# Mutations in a minibinder against endoribonuclease YbeY

A tyrosine on a helix of the target, endoribonuclease YbeY, marked the site for this 65-residue minibinder, and both helices of the starting design leaned against it. Every structure and every change in binding described here was computed, and none was measured.

Target sequence: MTVLLENRQKHITVDDGLKGIAQRAVDAVFEKEDFPYGYEVSITLVDNTAIAALNREYRGVDAPTDVLSFAMMEGEEFLDLNEDGEAVMGDIIISMEKVVDQAKEYGHSIEREFAFLVVHGTLHLLGYTHDGQQDTKRMRQREEEILEGLGLTRG

Starting design: DEEEEARRLARLERVVHEVLLVPQDDDDDGGGDPRFVRARVRAARRIIRQFAIYRARLREEEARR

Structure prediction before any mutation:
Amino acid sequence: MTVLLENRQKHITVDDGLKGIAQRAVDAVFEKEDFPYGYEVSITLVDNTAIAALNREYRGVDAPTDVLSFAMMEGEEFLDLNEDGEAVMGDIIISMEKVVDQAKEYGHSIEREFAFLVVHGTLHLLGYTHDGQQDTKRMRQREEEILEGLGLTRG
Amino acid sequence: DEEEEARRLARLERVVHEVLLVPQDDDDDGGGDPRFVRARVRAARRIIRQFAIYRARLREEEARR
Repeated sequence: MTVLLENRQKHITVDDGLKGIAQRAVDAVFEKEDFPYGYEVSITLVDNTAIAALNREYRGVDAPTDVLSFAMMEGEEFLDLNEDGEAVMGDIIISMEKVVDQAKEYGHSIEREFAFLVVHGTLHLLGYTHDGQQDTKRMRQREEEILEGLGLTRG
Repeated sequence: DEEEEARRLARLERVVHEVLLVPQDDDDDGGGDPRFVRARVRAARRIIRQFAIYRARLREEEARR
């Protein structure tokens, strides 16, 4: 199981604790979903300027967002494997500035907020959506279950 | 039109390059794990491909209006 985490921003220190949380969060999602294969997920940590530029050009929204995810499976695409035989699931891009701001706004730890965004992005790679009220409720329930299993509670 | 769509794609390609592919640090430590470089290149290509698919779907929906 492979999580390729790369820090491409300097606003927030990303220590081994946060890197470990990213690995545990991704693993917990795949375990909860009973995914039957080995997996690779890439996570890129950026600042608001970078994610806003992507959001502007990709979605037409000229504002930062907290997370963007790009699932590997698209249309008729099938499992793409890395050199270790693991399914390449896709890419998650997270603004660390949003992590900090949202943790402060919501009154919980940076670790809890970071784990939430990693879980959220990973569920999206697995095909969860929030396009309707029922889909949003299902995704939110699964996110809460996973975060509870990680021992990361609201503060 | 096709020229506007080409300009949209070119802008996305430039931003994706700047966010994912431009080296962050030019210190001469030589290299990291090659898996990270491969993952960044895959991410860039995937984002650009998915955008083209998304734009094609959006234009098709608009044409049906």

That tyrosine was Y58. The binder's first helix lay along target A50, A53, L54 and E57 and ended beside target R8. After an acidic loop, its second helix crossed the target strands bearing L4, E6, D91 and F70. Each mutant was made from the working design, meaning the best design up to that point.

1. Consider V19W with R40H. Binder V19 had rested on target A50 and L54, its backbone hydrogen-bonded to R8, while binder R40 had formed a salt bridge with target E6. Relative to the working design, predicted affinity was sharply lowered. The mutant could not be placed reliably on the target. An oversized tryptophan, the loss of the arginine's charge, or both may have been responsible.

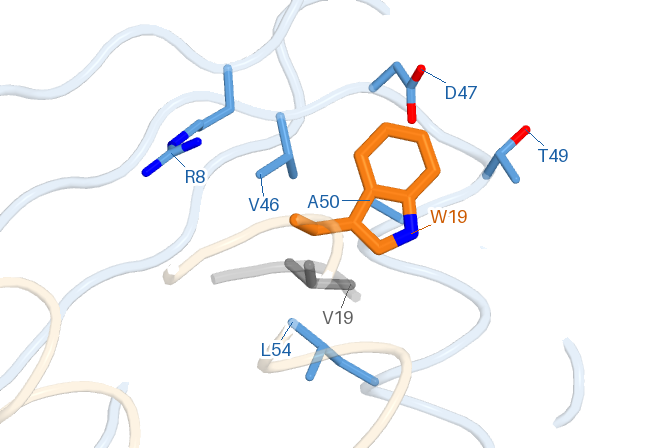
V19W near target R8, A50 and L54, with the old side chain gray, the new one orange and target residues blue. These views use one predicted model apiece and draw its polar contacts as dashes; the text goes by what most predictions agree on, which may be fewer bonds.

2. L20F changed a leucine that touched target T44 and made a backbone hydrogen bond to R8, and Q50A removed a glutamine bonded to the backbone of target A71. Predicted binding by this mutant trailed that of the working design. F20 reached target I93 as well as T44 but lacked the R8 bond, and A50 only grazed Y58. Either missing hydrogen bond could have contributed.

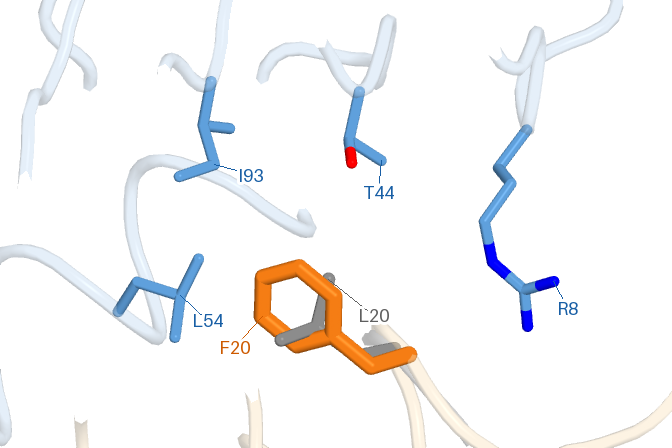
L20F among target R8, T44, L54 and I93.

3. V19I enlarged the valine lying on target A50 and L54, while L20F again replaced the leucine at target T44 and R8. The change helped predicted binding, and both mutations entered the working design. I19 kept the valine's contacts, and F20 again traded the R8 bond for contact with I93. Fuller hydrophobic packing was a plausible cause, though neither mutation could be credited alone.

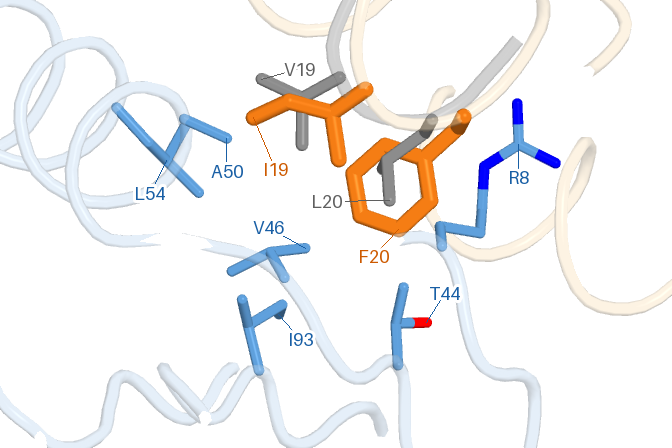
V19I and L20F with target R8, T44, A50, L54 and I93.

4. R11A shortened an arginine that had a salt bridge to target E57, and G31S altered a loop glycine with no lasting target contact. The prediction was of a probably neutral change, and the working design stayed as it was. A11 still touched E57, and S31 found no partner. The bridge therefore seemed dispensable here, as ion pairs exposed to water often are.

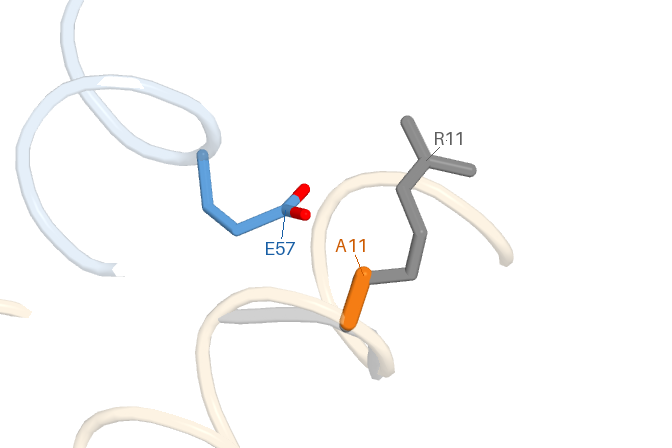
R11A beside target E57.

5. Consider Q50A with Y54R. Binder Q50 had bonded to the backbone of target A71, and binder Y54 had merely brushed target Y58. Predicted affinity was neither raised nor lowered, and the pair was not kept. A50 and R54 both lay against Y58, and R54 also hydrogen-bonded to its backbone. One new bond may have offset the loss of another.

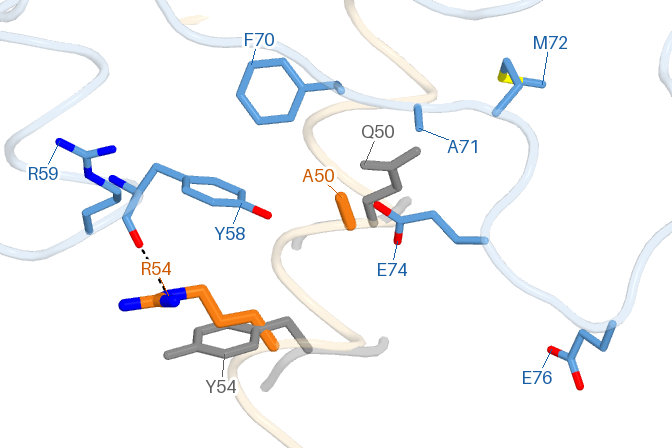
Q50A and Y54R near target Y58, F70 and A71.

6. R11A and Q50A together removed the side chains that paired with target E57 and the backbone of target A71. Modelled binding fell behind that of the working design. A11 stayed against E57 and A50 made a backbone hydrogen bond to Y58, but binder R42 and R46 came away from target V88 and F70. Since R11A had been tolerated in mutant 4, Q50A was the likelier cause, alone or in combination.

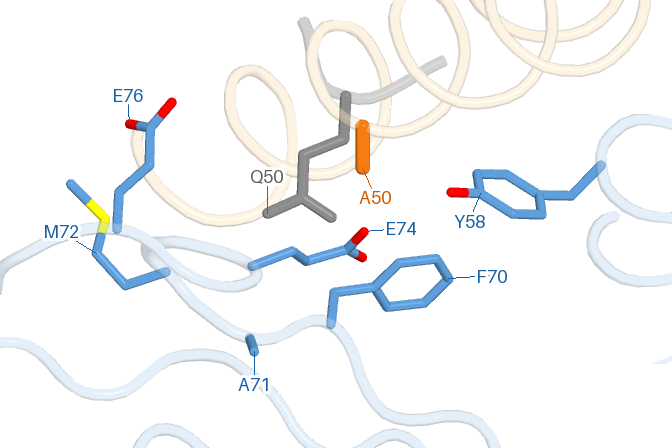
Q50A with target Y58, F70 and A71.

7. F51H and Y54R replaced two aromatic residues, the first set against target Y58 and the second just within its reach. The change was neutral for predicted binding and was not adopted. Both new side chains contacted Y58, and binder R49 gained a salt bridge to target E76, but binder L12 lost touch with Y58. A gain from the arginine may have masked a cost from the more polar histidine.

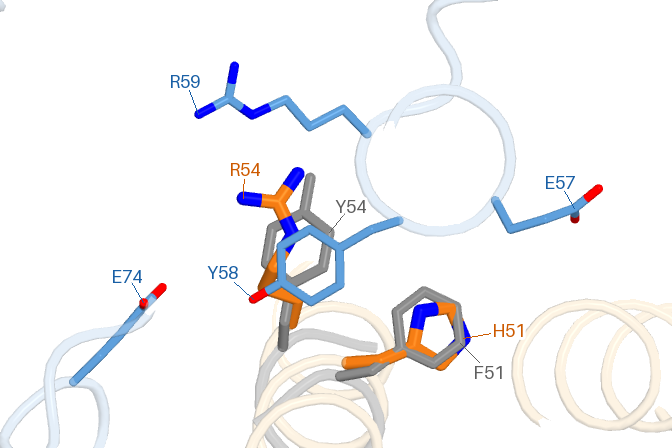
F51H and Y54R around target E57, Y58 and R59.

8. L12I reshaped a leucine that lay across target E57 and Y58, and Q50A again removed the partner of target A71. The mutant was predicted to be a much worse binder. I12 reached only E57, and A50 scarcely met Y58 and F70. Isoleucine branches closer to the backbone than leucine, which may have left Y58 less well covered and compounded the loss of the glutamine.

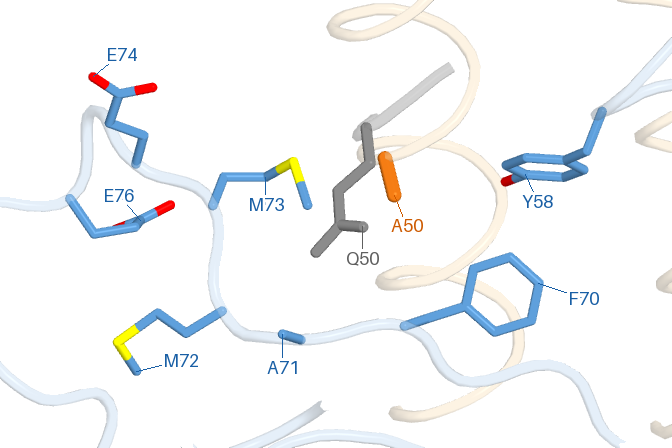
Q50A amid target Y58, F70, A71 and M73.

9. Consider I19Y with R35V. Binder I19 had sat on target A50 and L54, and binder R35 had lain along target L4. Computed affinity dropped far below that of the working design. Y19 kept the backbone bond to R8 but left L54, lying instead on T49, A50 and A53, while V35 hardly reached L4. Together with mutant 1, this suggested that position 19 had little room for a large ring, although each mutant carried a second mutation.

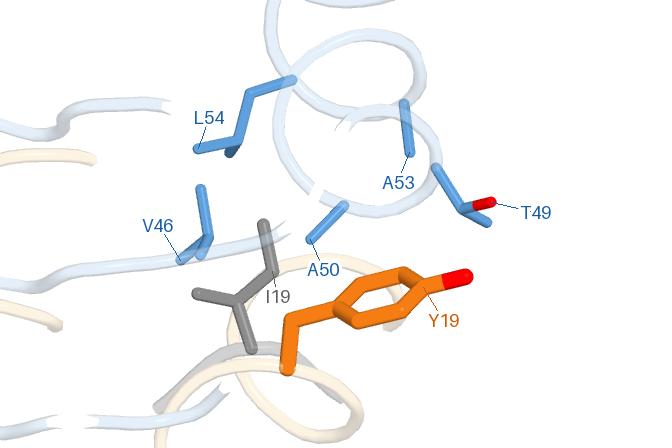
I19Y by target T49, A50, A53 and L54.

10. D25S changed a loop aspartate in glancing contact with target K10, and I47N changed an isoleucine seated against target Y58 and F70. Predicted binding trailed that of the working design by a wide margin, and no dependable bound arrangement emerged. I47N was the stronger suspect, because an amide placed against two aromatic rings gives up water with little prospect of replacement hydrogen bonds.

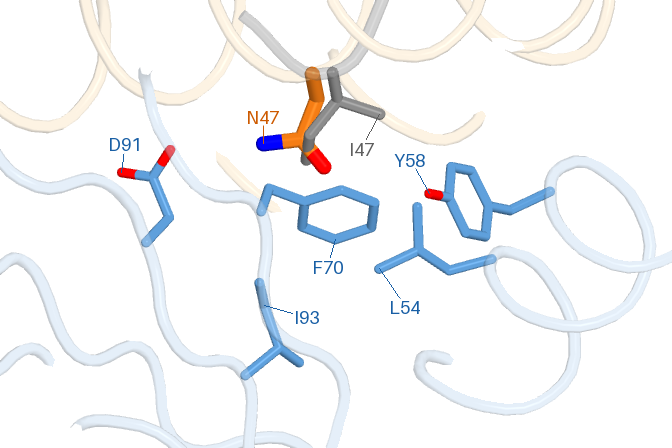
I47N among target L54, Y58, F70, D91 and I93.

11. V15F enlarged the valine on target A53 and L54, and F51K put a lysine in place of the ring against target Y58. The change hurt predicted binding severely, leaving the binder's position too uncertain for contacts to be read. A phenylalanine may have crowded the target helix, and a charged, flexible lysine was probably a poor substitute for an aromatic face.

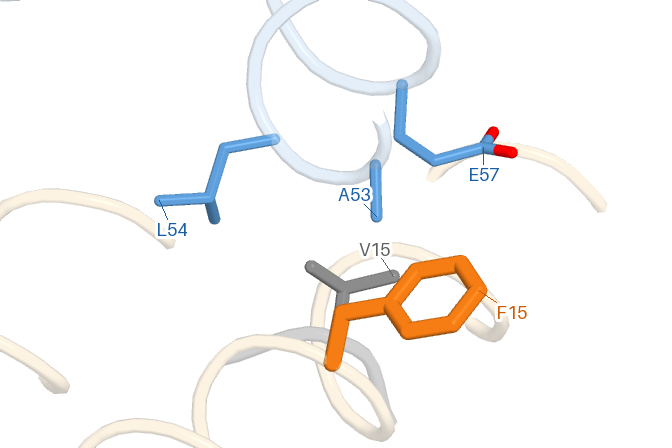
V15F facing target A53, L54 and E57.

12. R42H replaced an arginine that bridged to target E40 and touched V88, while Q50D replaced the glutamine bonded to target A71. The prediction pointed to a worse binder. H42 held no lasting contact and D50 only skimmed Y58 and A71, although binder R38 took over the bridge to E40. Aspartate is shorter than glutamine and lacks its hydrogen-bond donor, so losses at both positions were plausible.

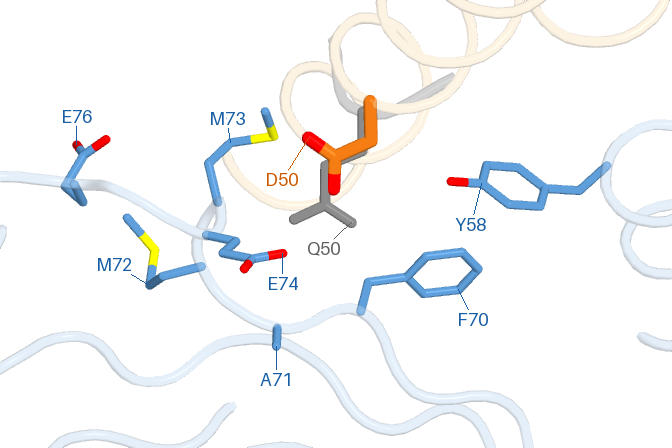
Q50D near target Y58, F70 and A71.

13. Consider F36M with F51E. Binder F36 had covered target L4 and E6, and binder F51 had leaned on target Y58. Predicted affinity was greatly lowered. Both replacements kept those partners, but binder L12, R40 and R42 lost their packing against target Y58, R8 and V88, respectively. A carboxylate beside Y58 and near the acidic target E57 was probably unfavorable, though losing the ring at position 36 may also have mattered.

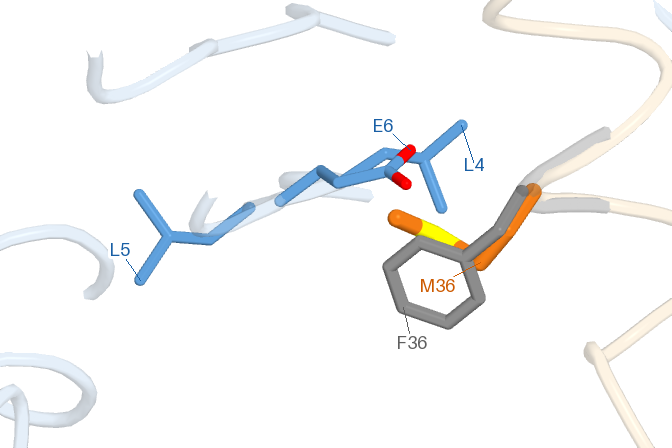
F36M over target L4, L5 and E6.

14. A39V enlarged an alanine at the fringe of target L4, and R49I replaced an arginine with no regular target partner. Computed binding fell short of that of the working design. V39 now pressed on L4 and I49 remained unengaged, so the contacts did not explain the result. One possibility was that two beta-branched residues, which suit helices less well, unsettled the binder's second helix.

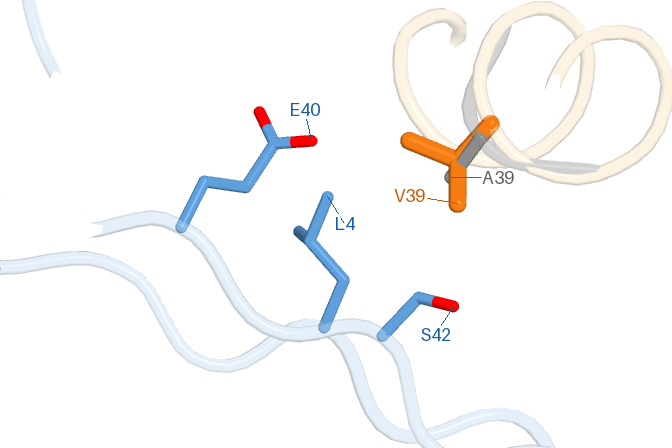
A39V with target L4, E40 and S42.

15. L21W changed a leucine that lightly met target R8, and F36H changed the phenylalanine over target L4 and E6. The change hurt modelled binding badly. W21 remained marginal, and H36 stayed on L4 and hydrogen-bonded to E6, but binder R40, R42 and R46 lost packing contacts. As in mutant 13, replacing F36 coincided with losses further along the helix, hinting that this ring helped to seat it.

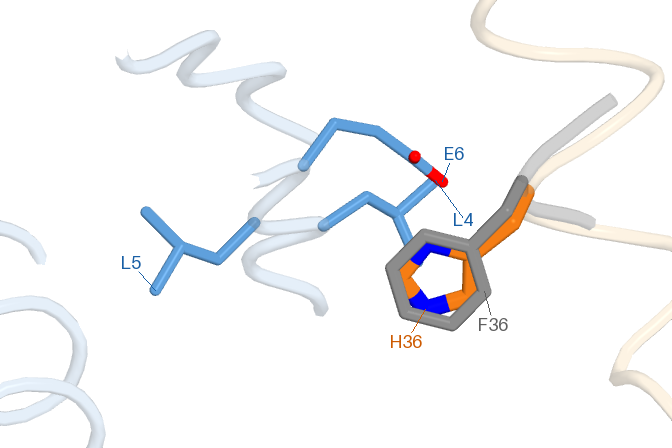
F36H beside target L4, L5 and E6.

16. V15Y put a large ring where valine had met target A53 and L54, and F20E put a charge where phenylalanine had covered target T44 and I93. The mutant was expected to be a far worse binder, and it had no trustworthy placement on the target. Crowding at position 15 would agree with mutant 11, and a glutamate on a largely nonpolar patch could have been just as damaging.

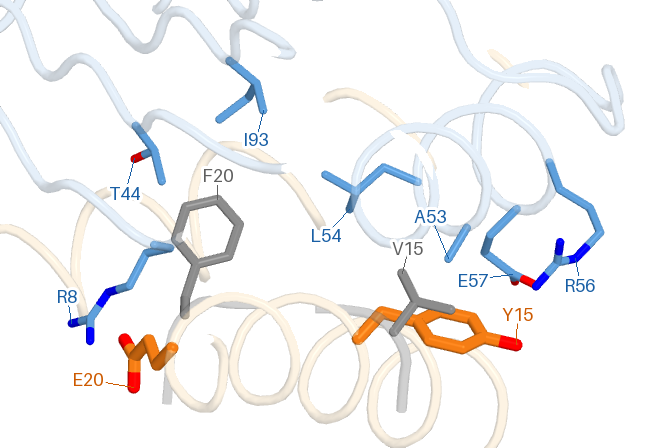
V15Y and F20E with target T44, A53, L54 and I93.

17. Consider R8K with Y54R. The binder's own R8 had made no persistent target contact, and its Y54 had only brushed target Y58. Predicted affinity was raised, and both mutations joined the working design. K8 likewise had no steady partner, whereas R54 lay against Y58 and hydrogen-bonded to its backbone. Y54R was thus the likelier contributor, though it was never tested alone. In mutants 5 and 7, its benefit may have been cancelled by the loss of Q50 or F51.

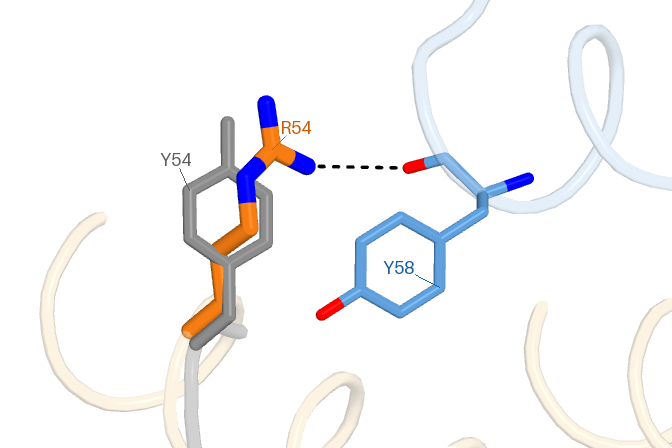
Y54R next to target Y58.

The best design overall was mutant 17, which carried R8K, V19I, L20F and Y54R. It was predicted to bind better than the starting design, and its interface was modelled with confidence.

Final design: DEEEEARKLARLERVVHEIFLVPQDDDDDGGGDPRFVRARVRAARRIIRQFAIRRARLREEEARR

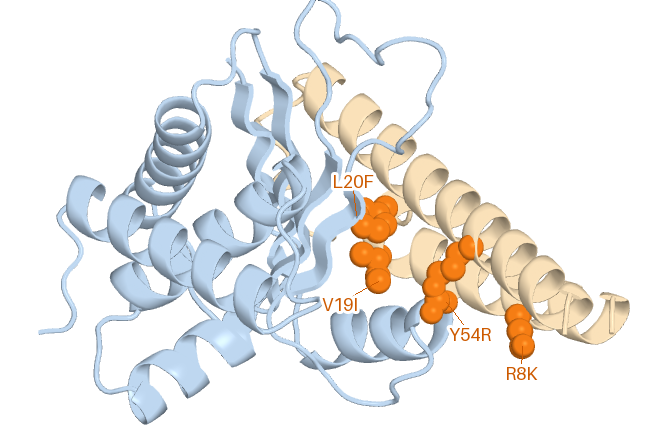
The whole final complex, with the target pale blue, the binder pale orange and the side chains changed by R8K, V19I, L20F and Y54R as orange spheres.

The predictions favored a binder that surrounded target Y58 with hydrophobic side chains, namely L12, I47 and F51. Beside that cluster they favored long polar side chains able to reach the target's backbone, Q50 to A71 and R54 to Y58. On the binder's first helix, the preferred pattern was compact aliphatic residues at positions 15 and 19 against target L54 and its neighbors, followed by a phenylalanine at 20 spanning target T44 and I93. Across the target's strands, the best design kept F36 over target L4 and E6, with binder R38, R40, R42 and R46 paired to target E83, E6, E40 and D91. The salt bridge from binder R11 appeared to matter less.

The predictions disfavored mutants with large rings at binder positions 15 or 19, a charge at 20 or 51, a polar residue at 47, isoleucine at 12, or methionine or histidine at 36. Shortening Q50 accompanied weaker predicted binding except when R54 was present, and adding beta-branched residues at 39 and 49 was also unfavorable. Because every mutant carried two mutations, these preferences remained inferences, best supported where different pairings pointed the same way.